Side-chain substitutions in a minibinder against Avd

The target is the bacterial diversity-generating retroelement protein Avd.

Target sequence: MEVRMDERKQSPIFARTSDFIIWLLDHTEKFPKSERFRMGKRIEDSVFSFYELLIEATRSTKRKRQLLIQADVELEKLRLYVRMSQQRRLTSLPQYRFAAGVLIEIGKLLGGWLKTVPEI

Starting binder sequence: MSEELADAFYAVIRLLREAGAEPPSPEPEEFVPTPDEARAVRIVLEDPTDDGAWARRGARLGALIIADANPNHGRAQAVAGYVLRELDEHERRQ

Predicted structure:
Amino acid sequence: MEVRMDERKQSPIFARTSDFIIWLLDHTEKFPKSERFRMGKRIEDSVFSFYELLIEATRSTKRKRQLLIQADVELEKLRLYVRMSQQRRLTSLPQYRFAAGVLIEIGKLLGGWLKTVPEI
Amino acid sequence: MSEELADAFYAVIRLLREAGAEPPSPEPEEFVPTPDEARAVRIVLEDPTDDGAWARRGARLGALIIADANPNHGRAQAVAGYVLRELDEHERRQ
Repeated sequence: MEVRMDERKQSPIFARTSDFIIWLLDHTEKFPKSERFRMGKRIEDSVFSFYELLIEATRSTKRKRQLLIQADVELEKLRLYVRMSQQRRLTSLPQYRFAAGVLIEIGKLLGGWLKTVPEI
Repeated sequence: MSEELADAFYAVIRLLREAGAEPPSPEPEEFVPTPDEARAVRIVLEDPTDDGAWARRGARLGALIIADANPNHGRAQAVAGYVLRELDEHERRQ
């Protein structure tokens, strides 16, 4: 247990994702009420699922590759929802540029992690 | 999602975020929620709908994130611990 906590704390993908989630939850809280339970919830669902998959991947040797592939799919959904939030004017262009940039960085870290995991 | 559940969820998230934003404290603290804070947590815990389950999942993740980011913050640890303890107790009763 202590090893898992230290591993997450030292891992760039967990650190970057945690900082992004904190920013993202503050951002979606400020959505109009009509959008918080629609677009806000979609964004929040996607980022929660992504983080949970990363946690589970640290705990599984057998399913690690499958879990990271699932995380990559969830990351693509998150990119789509963030783009949609900008298109619906829930996210400003500067906020979108920041979020999109962070998601690219997280994607690179995920891709690097996935390369370290054997296919079988 | 009801307005009541949504307001309660974001109140819990705000409680966690604010605890993590406070200056570090080297001494452990006990957290005693205000009545409003306790009510927000209770609303999230007791909502029987799928939205309630979603809110509890989000609250747990928020607490873990704040605790992990603030290992030497007595306040942050106390607030995150309170939320996690309440969630664990709720799961035990299910």

Every effect reported here rests on how a predictive model rates the interface, so structures and outcomes alike are computed rather than measured.

The first mutant, Ile13→Glu/Thr34→Asp/Gly58→Ser, is predicted to impair binding severely relative to the starting binder. Originally, Ile13 in helix 1 rests against target Leu25, Gly58 in helix 3 grazes target Phe48, and loop residue Thr34 makes no lasting contact. The mutant cannot be placed reliably on the target. A charge beside a leucine or crowding at position 58 could be responsible, but the effects are not separated.

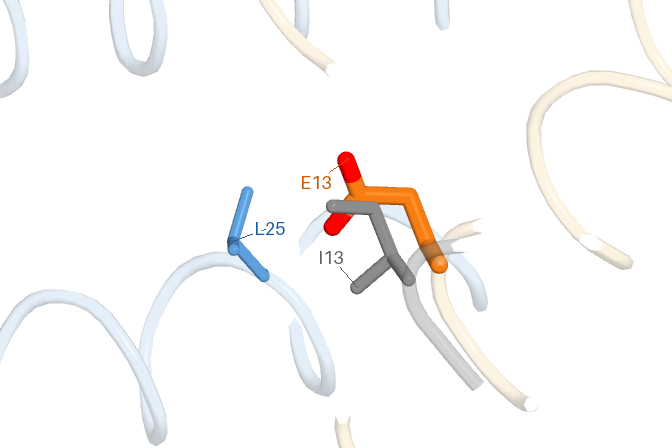
Ile13→Glu beside target Leu25, with the old side chain gray, the new one orange and target residues blue, as in all close-ups. These views use one predicted model apiece and draw its polar contacts as dashes; the discussion ignores those that don't recur across predictions.

With Trp54→Ala/Ile66→Met/Ala67→Val, all in helix 3 of the starting design, predicted affinity falls steeply, and no dependable complex emerges. Trp54 lies against target Lys41, Glu44, Asp45 and Phe48 and hydrogen-bonds to that aspartate, whereas Ile66 only brushes target Ile22 and Ala67 has no steady partner. Removing the large ring is therefore the likeliest cause.

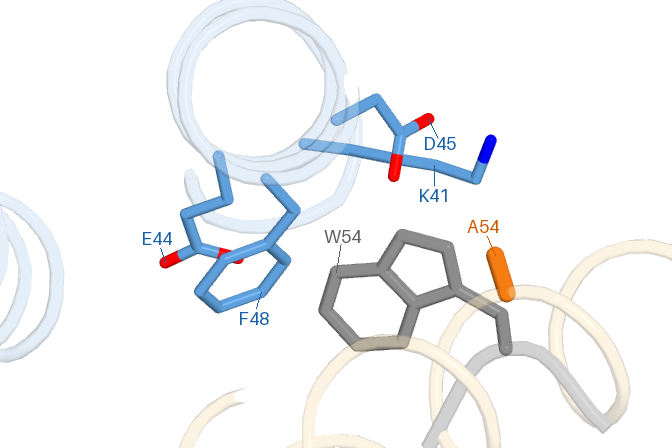
Trp54→Ala with target Lys41, Glu44, Asp45 and Phe48.

Leu61→Ile raises predicted affinity over the start. This helix 3 residue keeps its contacts with target Phe48 and Glu52 and adds target Tyr51. Elsewhere, binder Arg57 gains contact with target Phe48 and binder Asp68 with target Lys9, although binder Arg17 loses its salt bridge to target Glu29. Branching closer to the backbone seems to fit this aromatic patch better. The mutant becomes the best design so far.

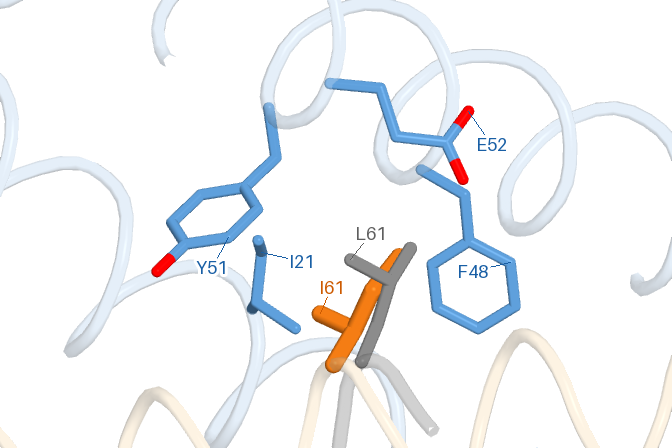
Leu61→Ile with target Ile21, Phe48, Tyr51 and Glu52.

Made on that background, Arg57→Val is predicted to impair binding greatly. From helix 3, the arginine forms salt bridges with target Asp45 and Glu52, hydrogen-bonds to target Ser49 and lies against target Phe48. Valine has neither the reach nor the charge to serve this acidic patch, which plausibly explains why the mutant has no well-defined position on the target.

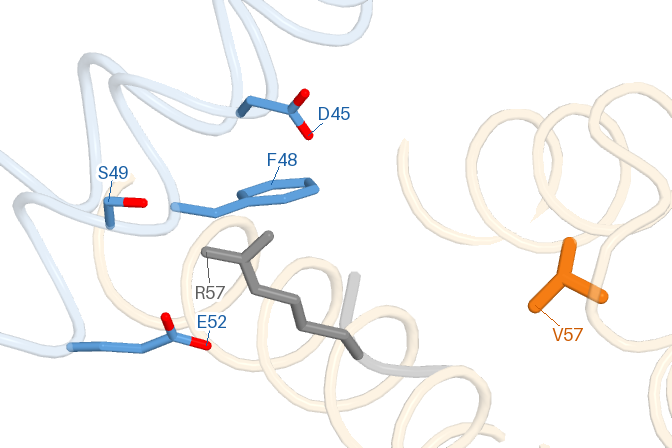
Arg57→Val, laid onto the earlier design's pose, with target Asp45, Phe48, Ser49 and Glu52.

Trp54→His brings a large rise in predicted affinity. Histidine preserves the contacts with target Lys41, Glu44 and Phe48, fits against target Asp45, and hydrogen-bonds to both acidic residues, where tryptophan bonds only to the aspartate. A compact ring with two nitrogens appears well suited to neighboring carboxylates. In helix 1, binder Asp7 gains a salt bridge to target Arg36, binder Phe9 meets target Leu25, and binder Tyr10 hydrogen-bonds to target Thr28. His54 is carried forward with Ile61.

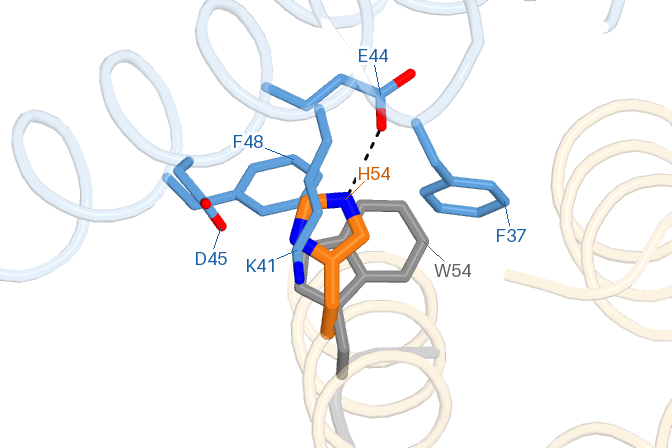
Trp54→His with target Phe37, Lys41, Glu44, Asp45 and Phe48.

For Asp51→Asn/His54→Phe/Ile66→Lys, predicted affinity falls below that of the best design so far. Phenylalanine touches the same target residues as histidine but cannot make its hydrogen bonds. Also in helix 3, Asn51 reduces a salt bridge with target Lys41 to a hydrogen bond, and Lys66 loses a faint contact with target Ile22. Weaker polar pairing probably matters, though no single substitution can be blamed.

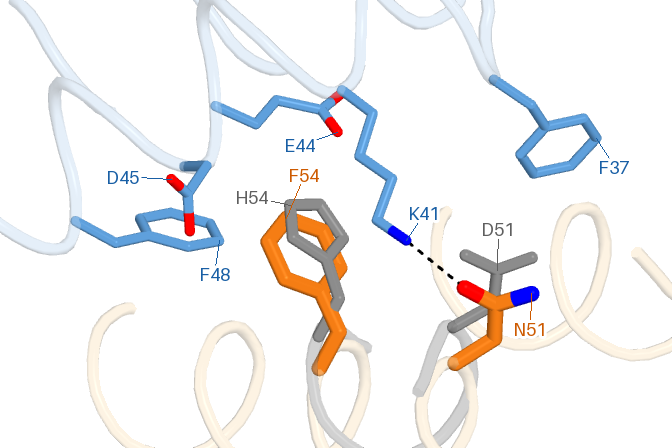
His54→Phe/Asp51→Asn with target Phe37, Lys41, Glu44, Asp45 and Phe48.

Leu64→Ile leaves predicted affinity about the same. The leucine, in helix 3, has no steady target contact, and isoleucine only skims target Arg8 and Tyr51, while binder Ala6 loses contact with target Phe37. The exchange that helps at position 61 thus does little at the margin of the interface, and it is not kept.

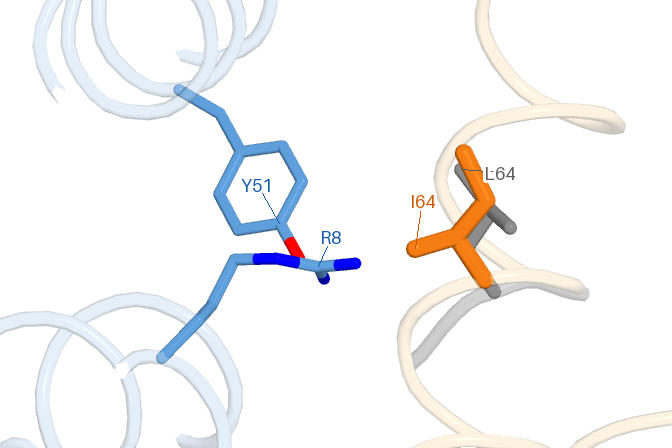
Leu64→Ile with target Arg8 and Tyr51.

The mutant Tyr10→Glu/Ile61→Phe/Asp68→Glu is predicted to impair binding sharply. In helix 1, Glu10 gives up tyrosine's hydrogen bonds to target Thr28 and Glu44 and puts a negative charge near target Glu29. Phe61 keeps isoleucine's partners, and Glu68 keeps the salt bridge to target Arg8. Lost bonds and repulsion at position 10 offer the clearest explanation, although other helix 1 contacts also shift and the bulk of Phe61 may contribute.

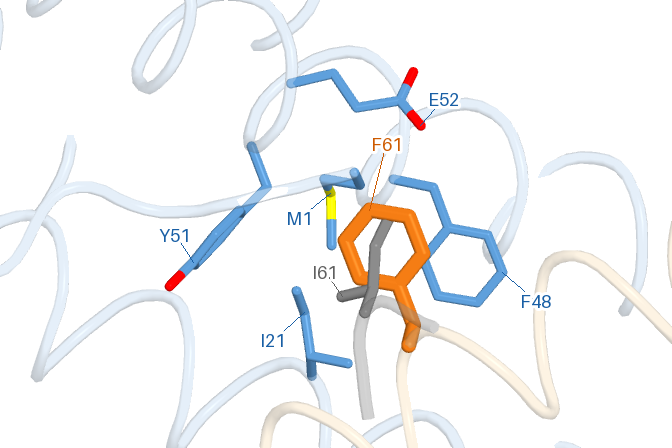
Ile61→Phe with target Met1, Ile21, Phe48, Tyr51 and Glu52.

Ala6→Gly/Arg14→Ala/Ile65→Val makes little difference to predicted affinity. In helix 1, Gly6 retains only a trace of the contact with target Phe37, and Ala14 loses the salt bridge to target Glu29. In helix 3, Val65 still meets target Ser18, Ile22 and Tyr51 but no longer reaches target Ile21. These losses may be minor, or offset by a new salt bridge from binder Asp7 to target Lys33. None of the substitutions is retained.

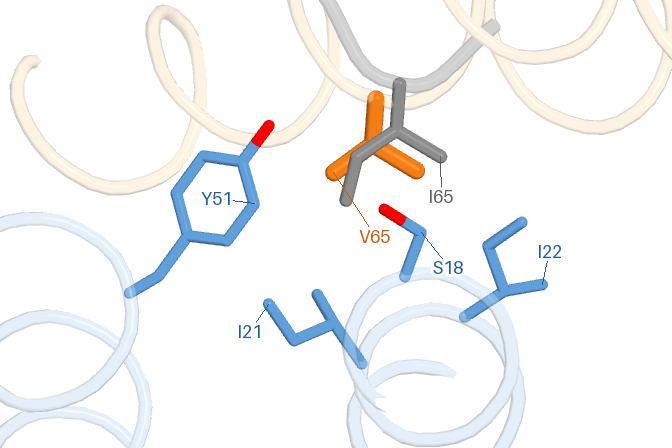
Ile65→Val with target Ser18, Ile21, Ile22 and Tyr51.

With Glu3→Phe/Gly58→Ser/Ile61→Phe, predicted affinity falls a long way, and the binder's placement becomes uncertain. Phe3 cannot reproduce the salt bridge from helix 1 to target Lys33, and the other substitutions both add bulk near target Phe48. Ser58 and Phe61 each appear in an earlier mutant that fares badly, which suggests crowding, but neither is tested alone.

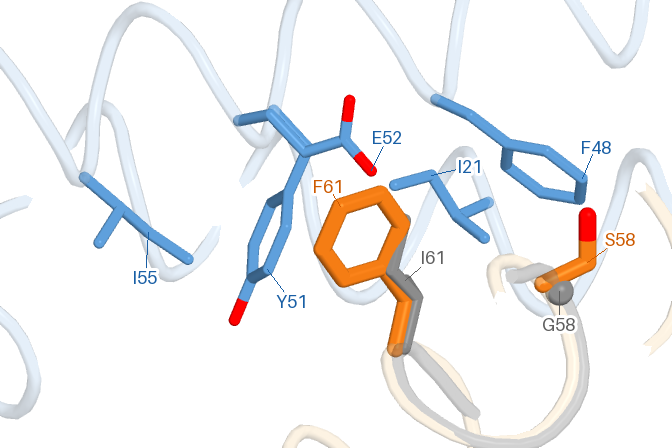
Ile61→Phe/Gly58→Ser, laid onto the earlier design's pose, with target Ile21, Phe48, Tyr51, Glu52 and Ile55.

Glu22→Ser/Gly62→Met/Ala69→Gln is predicted to improve binding. None of the old residues has a steady target contact, and neither does Ser22 in its loop. In helix 3, however, Met62 reaches the hydrophobic target residues Ile22 and Leu25, and Gln69 hydrogen-bonds to target Asp19. Either or both additions may outweigh the contacts lost between binder Phe9 and target Leu25 and between binder Ile61 and target Ile21. All three substitutions enter the best design so far.

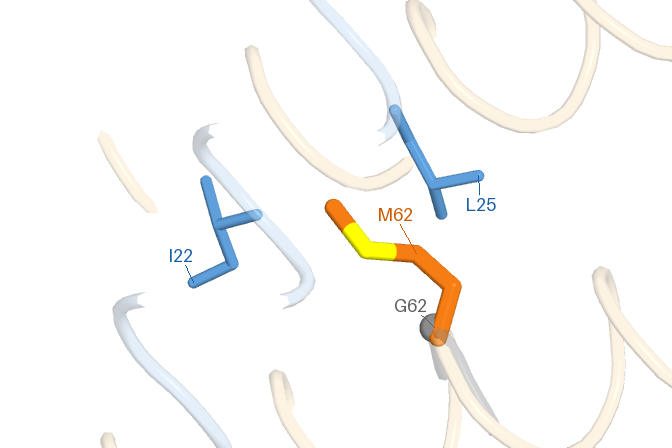
Gly62→Met with target Ile22 and Leu25.

Against this new background, Arg14→Met leaves predicted affinity essentially unchanged and is not adopted. The salt bridge from helix 1 to target Glu29 gives way to a glancing contact. This ion pair apparently contributes little, as is common when water competes for the charges.

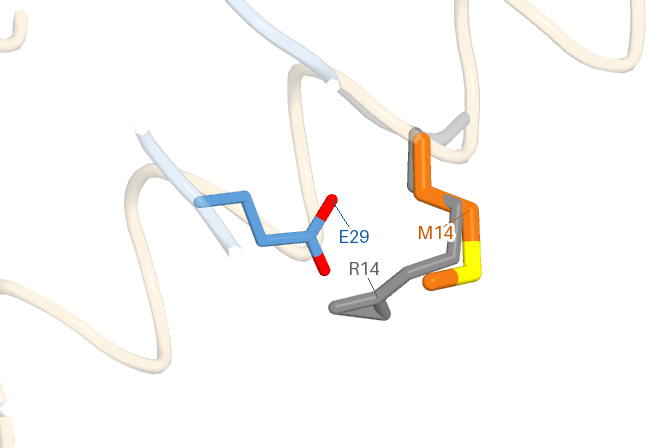
Arg14→Met with target Glu29.

After Ile65→Pro, predicted affinity falls drastically. Isoleucine nestles among target Ser18, Ile21, Ile22 and Tyr51, while proline reaches only the serine. Proline also lacks the backbone amide hydrogen that a helix uses, so it may distort helix 3. Losses in helix 1 fit a wider disturbance: binder Asp7 parts from target Arg36, and binder Tyr10 from target Thr28.

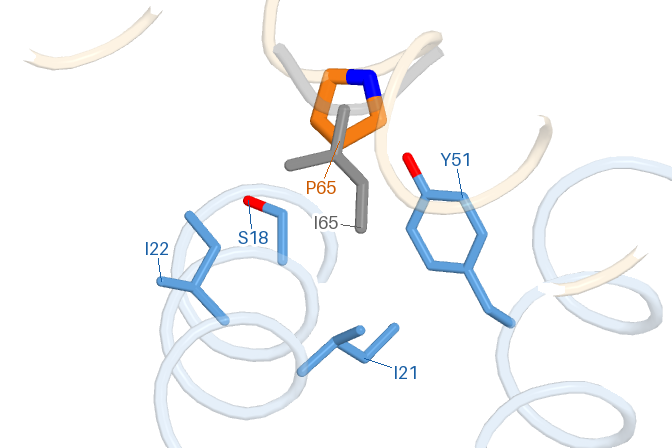
Ile65→Pro with target Ser18, Ile21, Ile22 and Tyr51.

Glu3→Asp is predicted to be roughly neutral for binding. The shorter helix 1 side chain scarcely reaches target Lys33 and loses the salt bridge, and binder Ala6 slips away from target Phe37. Neither interaction seems essential. Glu3 stays.

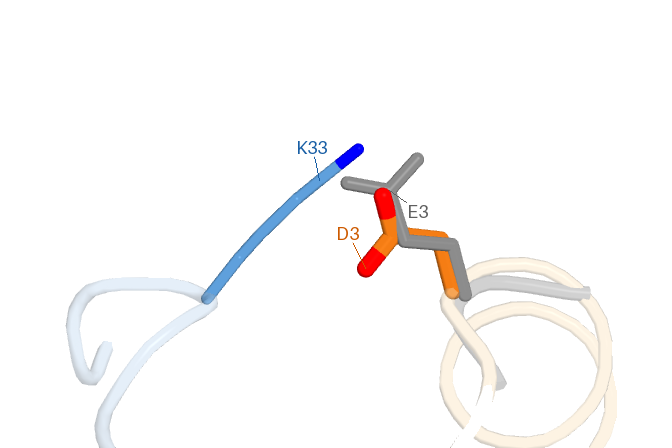
Glu3→Asp with target Lys33.

The helix 3 mutant Arg57→Ala/Met62→Glu/Ile66→Thr is predicted to impair binding severely, leaving no trustworthy arrangement of the two proteins. Alanine cannot bridge to target Asp45 and Glu52, and glutamate brings charge to a position facing target Ile22 and Leu25. Ile66 has little contact to lose. Given the earlier valine result, losing Arg57 might suffice, though Glu62 could add to the damage.

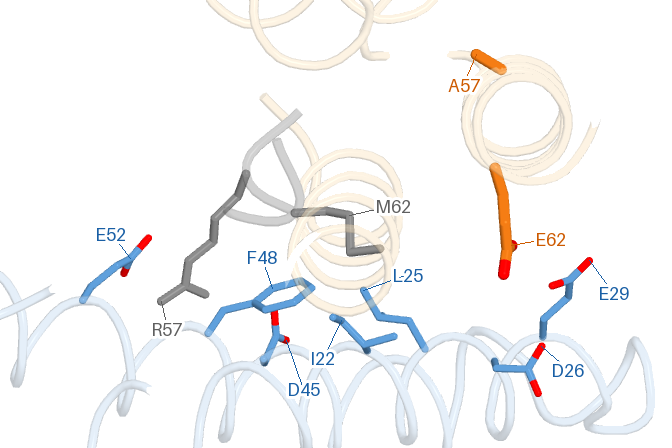
Arg57→Ala/Met62→Glu, laid onto the earlier design's pose, with target Ile22, Leu25, Asp26, Glu29, Asp45, Phe48 and Glu52.

With Asp36→Glu, predicted affinity holds about level. This helix 2 position has no steady target contact with either side chain, and its charge is conserved, so little change would be expected. The substitution is not carried forward.

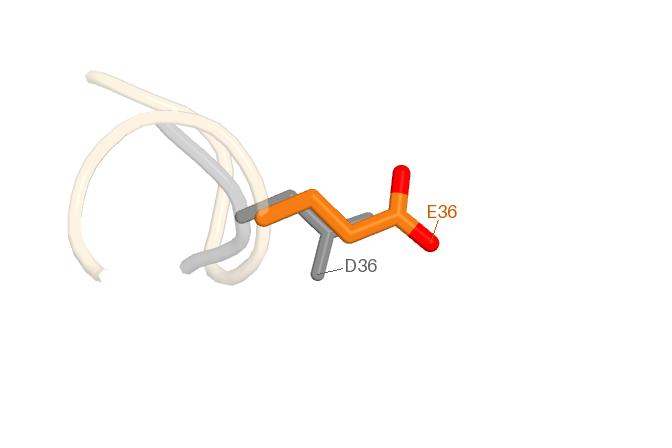
Asp36→Glu, with no target residue near enough to draw.

Met1→Tyr has no appreciable effect on predicted affinity. In the binder's terminal loop, tyrosine keeps methionine's contact with target Phe37 and adds target Arg36, while binder Asp68 loses touch with target Lys9. A new contact at the edge need not give a net benefit, and Met1 remains.

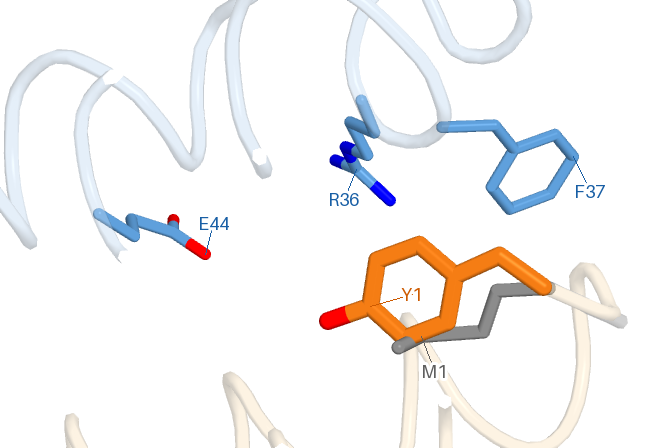
Met1→Tyr with target Arg36, Phe37 and Glu44.

Arg14→Ala, now on its own, leaves predicted affinity much as it is and is not kept. The salt bridge to target Glu29 disappears, as does the contact between binder Met62 and target Leu25. Together with the methionine result at position 14, this suggests that neither charge nor length is needed there.

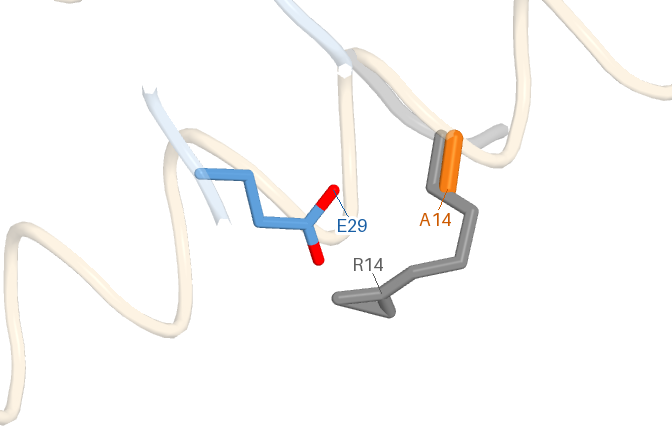
Arg14→Ala with target Glu29.

The best design overall carries Glu22→Ser/Trp54→His/Leu61→Ile/Gly62→Met/Ala69→Gln. Its predicted affinity is far above that of the start, and its interface is modelled with confidence.

Final binder sequence: MSEELADAFYAVIRLLREAGASPPSPEPEEFVPTPDEARAVRIVLEDPTDDGAHARRGARIMALIIADQNPNHGRAQAVAGYVLRELDEHERRQ

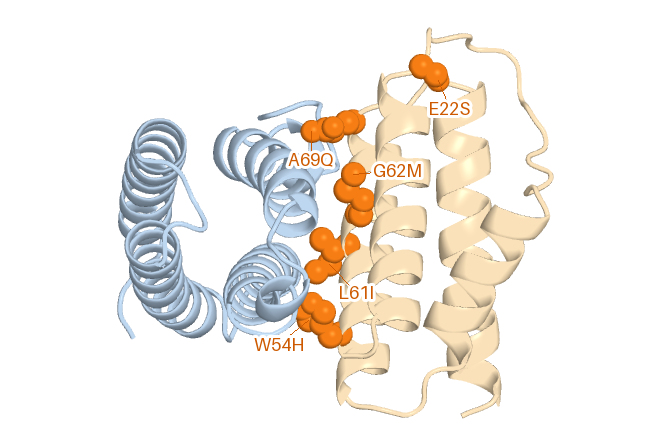
The final complex, with the target pale blue, the binder pale orange and side chains that differ from the start as orange spheres.

The predictions favor a binder whose helix 3 matches first an acidic and then a hydrophobic stretch of Avd. At binder position 54, they prefer histidine, which both fits against and hydrogen-bonds to target Glu44 and Asp45. At 57, they call for arginine spanning target Asp45 and Glu52. Branched aliphatic residues suit the next turns: isoleucine at 61 against target Phe48 and Tyr51, and isoleucine or perhaps valine at 65 against target Ile22 and Tyr51. Binder Met62 and Gln69 extend the interface with hydrophobic contact and a hydrogen bond, though their benefit is seen only in combination, alongside Ser22.

On binder helix 1, the predictions support a hydrogen-bonding Tyr10 and a hydrophobic Ile13, with the caveat that both are varied only alongside other positions. Binder positions 1, 14, 36 and 64 tolerate the substitutions tried, and position 3 accepts aspartate. The clearest things to avoid are loss of Arg57 and proline at 65. Less certainly, the predictions also disfavor acidic residues at 10, 13 and 62, extra bulk at 58 and 61, and a side chain at 54 that cannot form hydrogen bonds.